# Side-chain requirements for a minibinder against YfmP

The binding site on YfmP, an HTH-type transcriptional regulator from Bacillales, poses a problem of mixed chemistry. Tyrosines and leucines offer surface to bury, but they lie among arginine, lysine and glutamate side chains whose charges need water or a polar partner. A binder must cover the former while accommodating the latter. All structures and outcomes described here are computed, with each mutant judged on its predicted interface and none measured in an experiment.

Target sequence: MKTYKIEDAAAKTGLTKRTIRYYEELGLIETLDRTEGGMRLYSEADIDRLNKIVLAKEVLGFSLQELQQFVKMNERIDHYRHAVQSLEDRAERRRSLLEISEVLEREMDMIELKMKRMDTFKEELHVLNRRVREAIGRYEAEGS

Starting binder sequence: GPEEQRRYYAAFQSASYDFATSDDDGDPPSPEFRAMARRVLRLMRESGDDDPTLERMARFVLAS

The two are predicted to dock like this:
């Protein structure tokens, strides 16, 4: 299993070491293990999770509380995904898939709310720009 | 009172989040910010507030 030191994790995610330690302290990631000397090691899955957090924070504008919810939702999805892979009972597999779908729907709702807020602000700017363009047209007519 | 204390906690949470996630990794927290972290921990202890996230934020600032 491939592991990385914090310097490598920082390089792979674009985060500072301080930010990675902060996210770990708050439980947003779990380290794979520590060396005998206590050095923290990060798995490929940890790097992927950090990159998802970067997306959620930097692109989607998630607050800390929203990031904590987001991480918990993804942990639930991973839990049920592993259960589906190990279960032979069709009814149990179906229930686990339904749980995954429920969590994904909540995750999509959370993102959709952000998108609606962004759309509202974008429309406000569009309205303002139309007014500005109309004013420009009036000044061009007067200057002719 | 309790409303003022909650506003103080919220202000600290916002400041600690900004500190921890800024692109500027070099600057340690100011003495005033460290004092704020210590006060948060003291207030939580005195009030019996159980907020693990707030406690971890304060400890992170003091360890930085």
């Amino acid at each position: 299993m491939k592991t990385y030191k914090i310097e490598d994790a920082a390089a792979k995610t674009g985060l500072t070491k301080r930010t990675i330690r902060y996210y770990e302290e708050l439980g947003l990631i779990e380290t794979l293990d520590r060396t005998e000397g206590g050095m923290r090691l990060y798995s490929e899955a940890d790097i992927d999770r950090l990159n998802k957090i970067v997306l959620a924070k930097e692109v989607l504008g998630f607050s800390l509380q929203e990031l904590q919810q987001f991480v918990k939702m993804n942990e639930r999805i991973d839990h049920y995904r592993h259960a589906v892979q190990s279960l032979e009972d069709r009814a149990e597999r179906r229930r686990s898939l339904l749980e995954i779908s429920e969590v994904l729907e909540r995750e999509m709702d959370m993102i959709e709310l952000k998108m609606k807020r962004m759309d509202t602000f974008k429309e406000e700017l569009h309205v303002l720009n139309r007014r500005v363009r109309e004013a420009i047209g009036r000044y061009e007519a007067e200057g002719s | 009172g309790p409303e003022e204390q909650r506003r103080y906690y919220a202000a600290f949470q916002s400041a600690s989040y900004d500190f921890a996630t800024s692109d500027d990794d070099g600057d340690p927290p100011s003495p005033e910010f460290r004092a704020m972290a210590r006060r948060v921990l003291r207030l939580m202890r005195e009030s019996g507030d159980d907020d693990p996230t707030l406690e971890r934020m304060a400890r992170f600032v003091l360890a930085s």

The 64-residue binder meets the target through helix 1, the following loop and helix 3. Each mutant is made from, and compared with, the baseline, meaning the best design so far.

## 1. Y17F

Binder Y17, in helix 1, rests against target Y22, K57, L64 and L67. Removing its hydroxyl leaves predicted affinity about the same, and Y17 stays. Phenylalanine keeps these neighbours, suggesting that the ring does most of the work, although binder M57 loses contact with target L26.

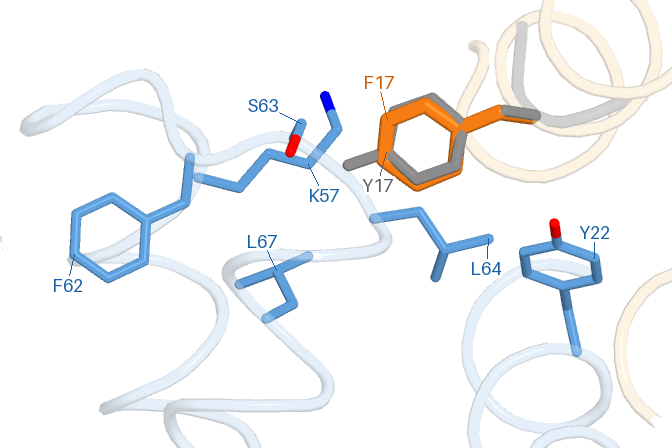
Y17F beside target Y22, K57, L64 and L67, with the old side chain gray, the new one orange and target residues blue. These views use one predicted model apiece and draw its polar contacts as dashes; the description keeps to bonds found in a majority of the models.

## 2. M57I+F60V

In helix 3, binder M57 contacts target Y22, L26 and L64, while binder F60 covers target R18, R21, Y22 and E25. The double mutant is predicted to bind far worse and is discarded. It cannot be placed reliably on the target. Shorter, β-branched side chains may lack reach or strain the helix, but their effects cannot be separated.

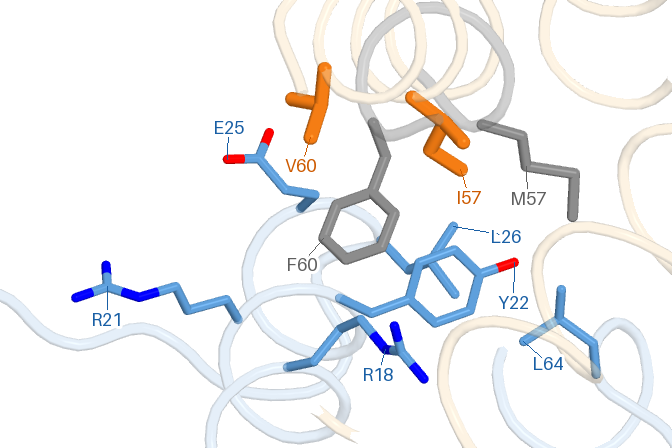
M57I+F60V with target R18, R21, Y22, E25, L26 and L64.

## 3. M57Q

Glutamine replaces the binder methionine that lies against target Y22, L26 and L64. Predicted affinity is higher, and this mutant becomes the baseline. Q57 gives up the leucine contacts but hydrogen-bonds to target Y22 while still lying against it. An amide on a similarly long side chain probably suits the tyrosine's partly polar character.

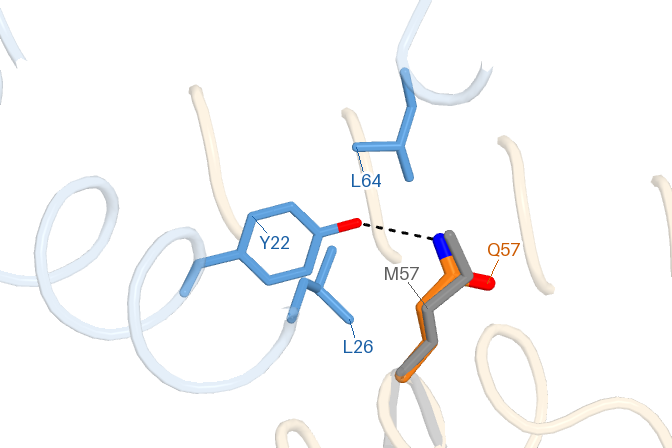
M57Q with target Y22, L26 and L64.

## 4. A20F+T53S+F60R

Binder A20, in helix 1, touches target Y22 and hydrogen-bonds through its backbone to target T19. In helix 3, T53 bonds to target Q68, and F60 spans target R18, R21, Y22 and E25. The mutant is predicted to bind worse and is dropped.

Binder F20 adds contact with target R18, but S53 loses its bond, and R60 retains only target E25, now in a salt bridge. The bond from binder Q57 to target Y22 also disappears. The new ion pair and extra contacts from binder Y17 apparently fail to offset these losses.

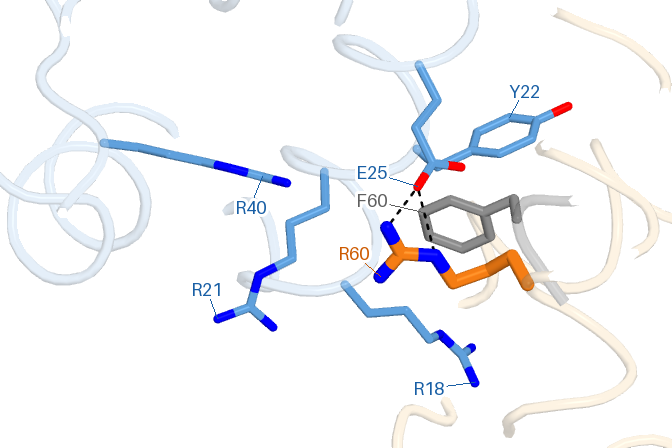
F60R with target R18, R21, Y22, E25 and R40.

## 5. F19R+D25N

Binder F19, in helix 1, meets target R18 through packing and a backbone hydrogen bond, and loop residue D25 touches target T16. Predicted affinity is lower with these mutations, so neither is kept. Binder R19 preserves the backbone bond but puts a positive charge beside target R18. Binder N25 has no stable contact, and D27 loses its bond to that arginine. Repulsion and a loosened loop are both plausible causes.

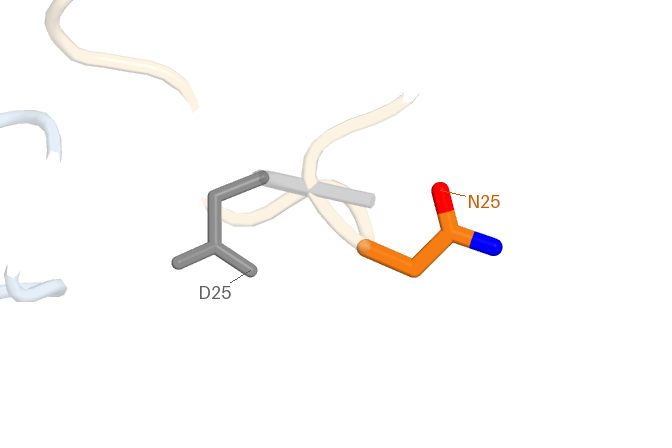
D25N with the old binder overlaid on the new pose and no target residue near enough to draw.

## 6. E4A+Y8F+Q57M

Binder E4 and Y8, in helix 1, have no lasting target contacts, whereas Q57 hydrogen-bonds to target Y22. This combination is predicted to bind worse, and the baseline stands. Methionine touches target Y22 and L64 without the hydrogen bond. That loss is the likely cause, in line with mutant 3, though the other mutations may contribute.

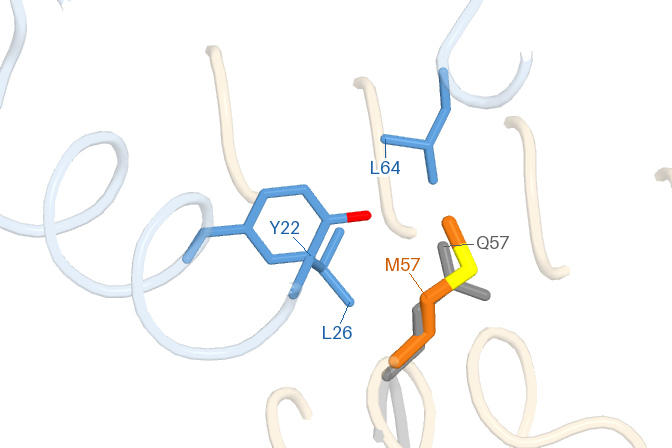
Q57M with target Y22, L26 and L64.

## 7. D27A

In the binder loop, D27 hydrogen-bonds to target R18 through its backbone. Predicted affinity is essentially unchanged with alanine, which is not adopted. The bond survives, as is reasonable for an interaction that does not use the side chain.

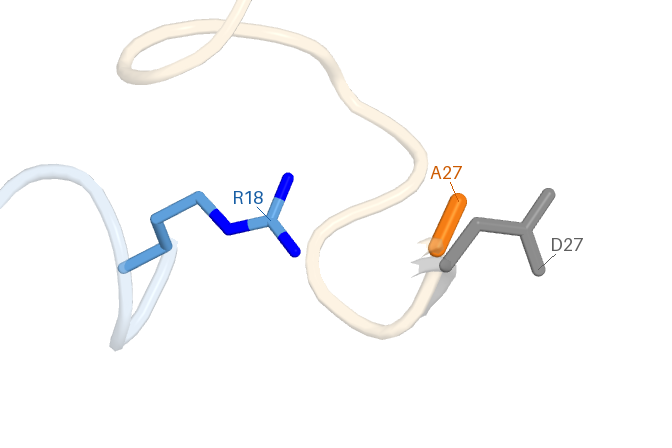
D27A with target R18.

## 8. F19L+D23I+F60Y

Binder F19 lies against target R18, loop residue D23 grazes target T16, and binder F60 covers target R18, R21, Y22 and E25. Predicted affinity is far lower, and the mutant is rejected. No trustworthy bound structure emerges, so the contacts cannot show whether the lost ring, the greasier loop or the added hydroxyl is responsible.

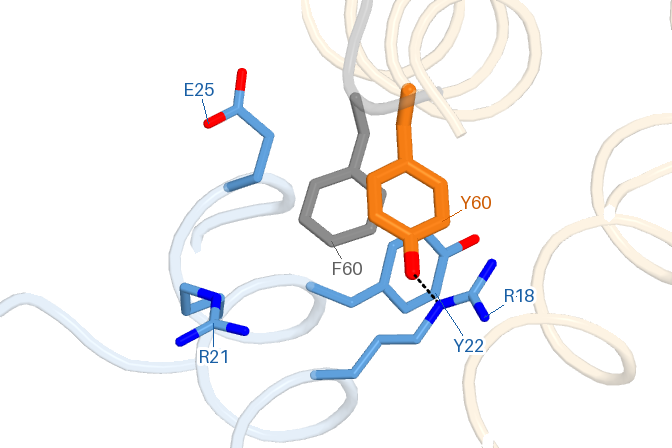
F60Y with target R18, R21, Y22 and E25.

## 9. D25E

This mutation lengthens the acidic binder side chain beside target T16. The mutant is predicted to bind about as well as the baseline, which keeps D25. Glutamate holds that contact, reaches target R18 and hydrogen-bonds to its backbone. Added contacts thus need not improve a design, perhaps because ordering a longer side chain has a cost.

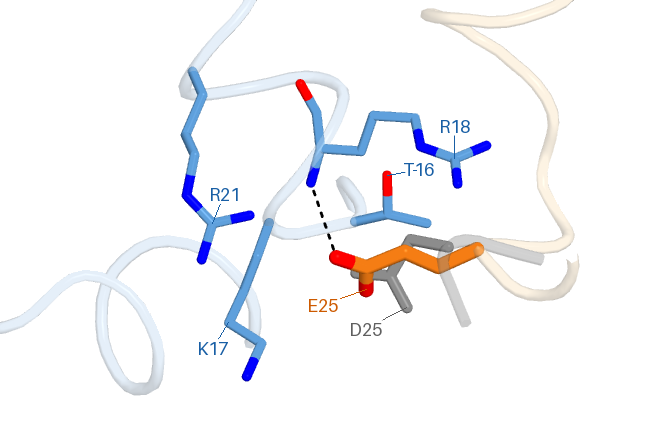
D25E with target T16, K17, R18 and R21.

## 10. A20G

Binder A20 touches target Y22 and bonds through its backbone to target T19. Removing its methyl group makes little difference to predicted affinity, and alanine stays. Glycine loses the tyrosine contact but remains bonded to target T19, while binder D24 and D25 gain hydrogen bonds to target R18 that may compensate.

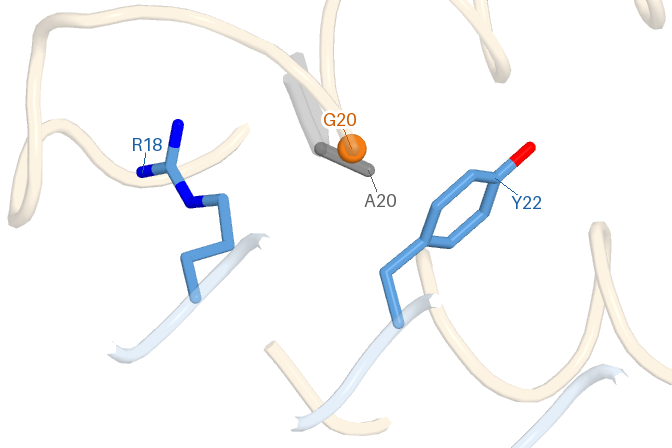
A20G with target R18 and Y22.

## 11. Q57Y

Tyrosine replaces binder Q57, which both touches and hydrogen-bonds to target Y22. The mutant is predicted to bind far worse and is set aside. Its placement on the target is uncertain, but a rigid, bulky ring probably cannot fit where flexible glutamine or methionine can.

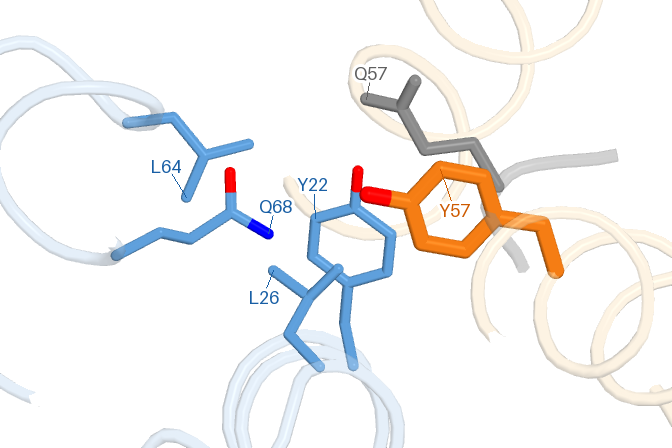
Q57Y with target Y22, L26, L64 and Q68.

## 12. D25V

Binder D25, next to target T16, becomes a branched hydrophobic residue. Predicted affinity is lower, so aspartate remains. Valine makes no persistent target contact. Since glutamate is tolerated and asparagine also disengages, a negative charge may help hold the loop near this basic part of the target.

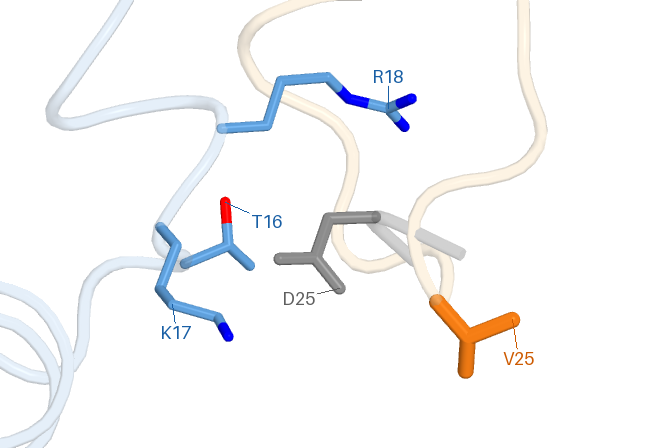
D25V with target T16, K17 and R18.

## 13. Y17F+S64L

In the current baseline, binder Y17 contacts target Y22, K57 and L64, and the binder's terminal S64 has no regular partner. The pair is predicted to bind better and is carried forward.

Binder F17 adds target S63 and L67 to its neighbours, while the new leucine only brushes target R18. Binder S22 and D24 gain hydrogen bonds to that arginine, and binder T21 reaches target T19. Y17F alone is neutral in the starting design, so the gain may depend on the leucine or on the Q57 background.

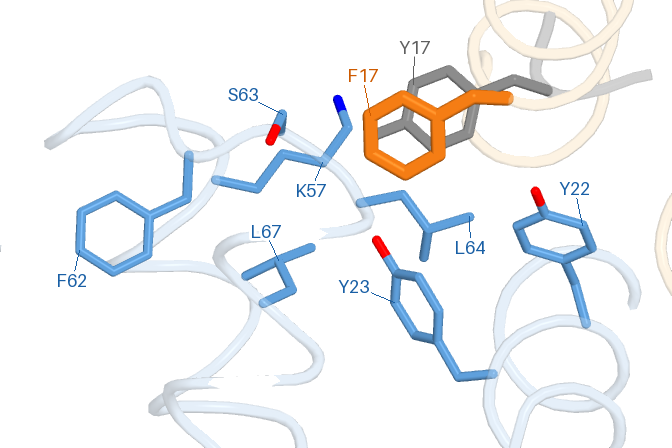
Y17F with target Y22, K57, S63, L64 and L67.

## 14. F19W+D27A+R56K

Binder F19 and D27 both engage target R18, while R56, in helix 3, skims target E25 and L26. Predicted affinity is about level, and the baseline is retained. Binder W19 and A27 preserve the existing contacts, and K56 sits more closely against target E25 and L26. The mutations may each be tolerated, or their effects may cancel.

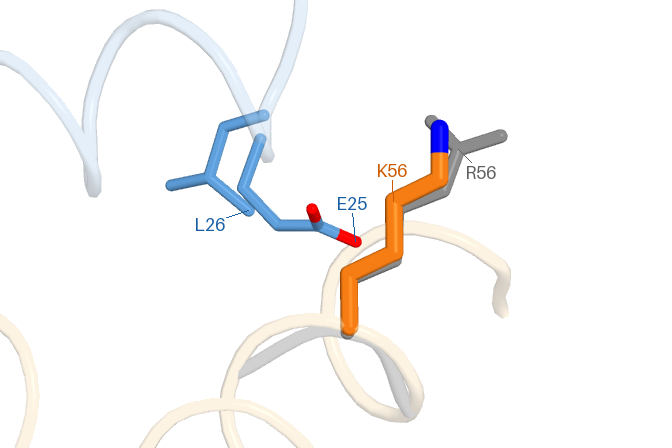
R56K with target E25 and L26.

## 15. S16A+T21V+Q57M

In binder helix 1, S16 lightly touches target Y22, and T21 nestles among target T19, Y22, Y23 and K57. Binder Q57 bonds to target Y22 and contacts target L26. Far lower predicted affinity rules this mutant out, and no dependable complex is obtained. Each mutation removes a polar group near target Y22, which may be too much to lose together.

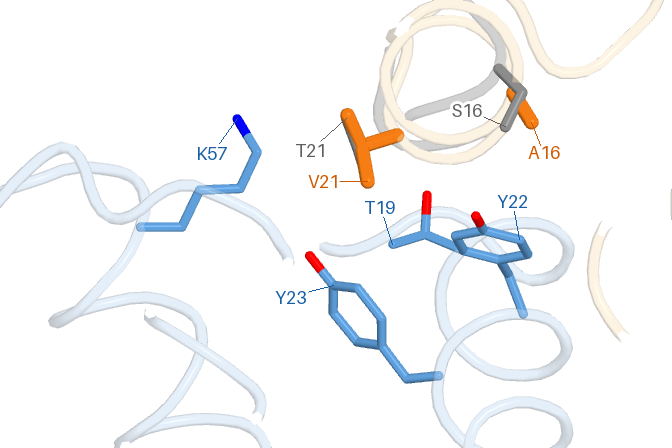
S16A+T21V with target T19, Y22, Y23 and K57.

## 16. F17D+D25I

Binder F17 lies among target Y22, K57, S63, L64 and L67, and binder D25 adjoins target T16. The mutant is predicted to bind far worse and is not kept. Its binding mode is unresolved. Burying a carboxylate among leucines is probably costly, and isoleucine may share valine's drawback at position 25.

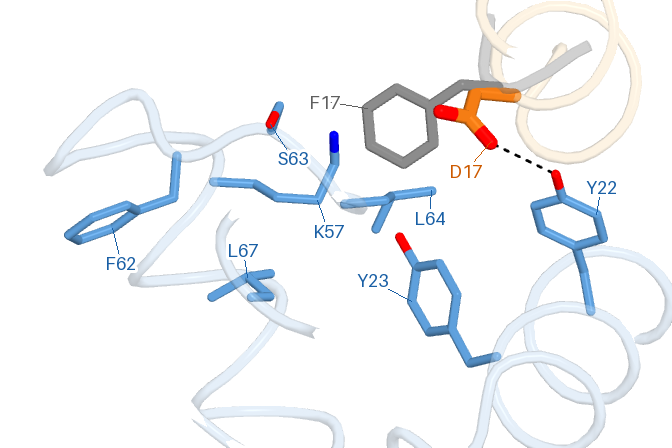
F17D with target Y22, K57, S63, L64 and L67.

## 17. D27A

With F17 and L64 now in the binder, D27 still bonds through its backbone to target R18. Alanine again leaves predicted affinity much the same and is not retained. The bond persists, supporting the inference that this carboxylate is dispensable.

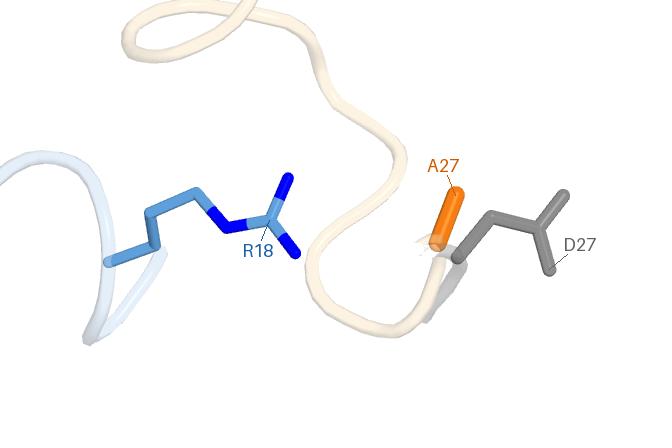
D27A beside target R18.

## 18. E3P+Q13S+R56K

Binder E3 and Q13, in helix 1, make no sustained target contact, and R56 only just reaches target E25 and L26. Predicted affinity is higher, and all three mutations enter the baseline. P3 and S13 stay off the interface, while K56 settles against target E25 and L26, a pair suited to lysine's positive tip and aliphatic stem. The same packing brings no net gain in mutant 14, however, so the contacts do not fully explain this result.

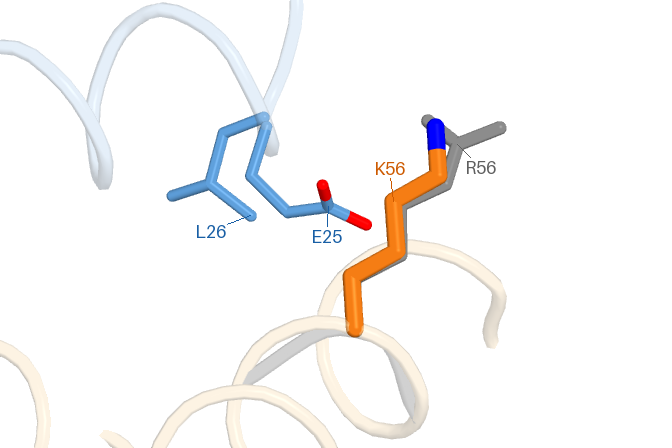
R56K beside target E25 and L26.

## 19. F19D+K56L+L64P

Binder F19 lies against target R18, which the binder's terminal L64 also grazes, and binder K56 contacts target E25 and L26. The mutant is predicted to bind far worse, leaving the baseline in place. Without a credible bound structure the cause is uncertain. Losing the ring at position 19 or the charge at 56 could matter, as could the proline.

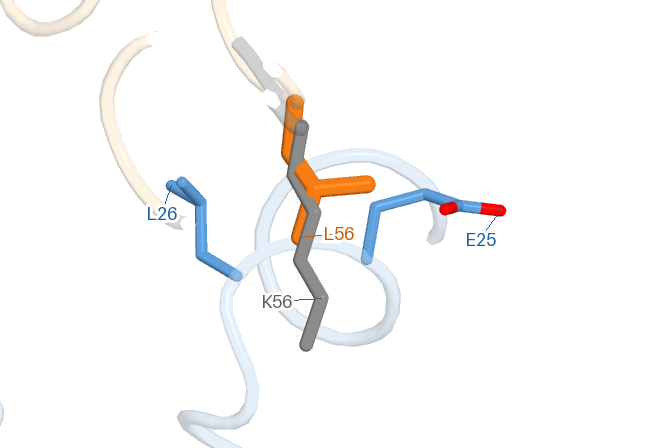
K56L with target E25 and L26.

## The resulting design and what the site favors

The best design is mutant 18, which carries E3P+Q13S+Y17F+R56K+M57Q+S64L. It has a confidently modelled interface and is predicted to bind far better than the starting binder.

Final sequence: GPPEQRRYYAAFSSASFDFATSDDDGDPPSPEFRAMARRVLRLMRESGDDDPTLEKQARFVLAL

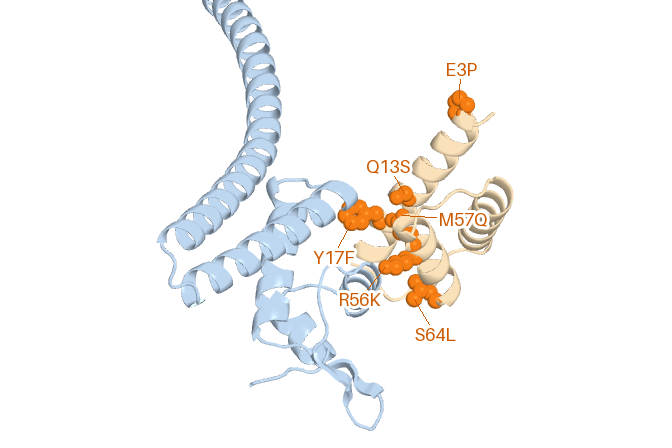
The final complex, with the target pale blue, the binder pale orange and side chains that differ from the start as orange spheres.

The predictions favor a binder that surrounds target Y22 with both hydrophobic and polar groups. Binder position 17 suits an aromatic ring beside target L64 and L67. Position 57 favors glutamine, whose amide bonds to target Y22, and this is the only improvement traced to a single mutation. Binder T21 and F60 make broad contacts and are best preserved, although they are only ever altered alongside other residues. Alanine or glycine serves at position 20, and lysine at 56 fits against target E25 and L26.

Around target T16 and R18, the predictions favor an aromatic residue at binder position 19 and an acidic one at 25, while position 27 works through its backbone and accepts alanine. The clearest things to avoid are a bulky ring at 57 and a branched hydrophobic residue at 25. Combined mutations also argue, less directly, against charge at 17 or 19, against replacing F60, and against stripping polar groups from around target Y22.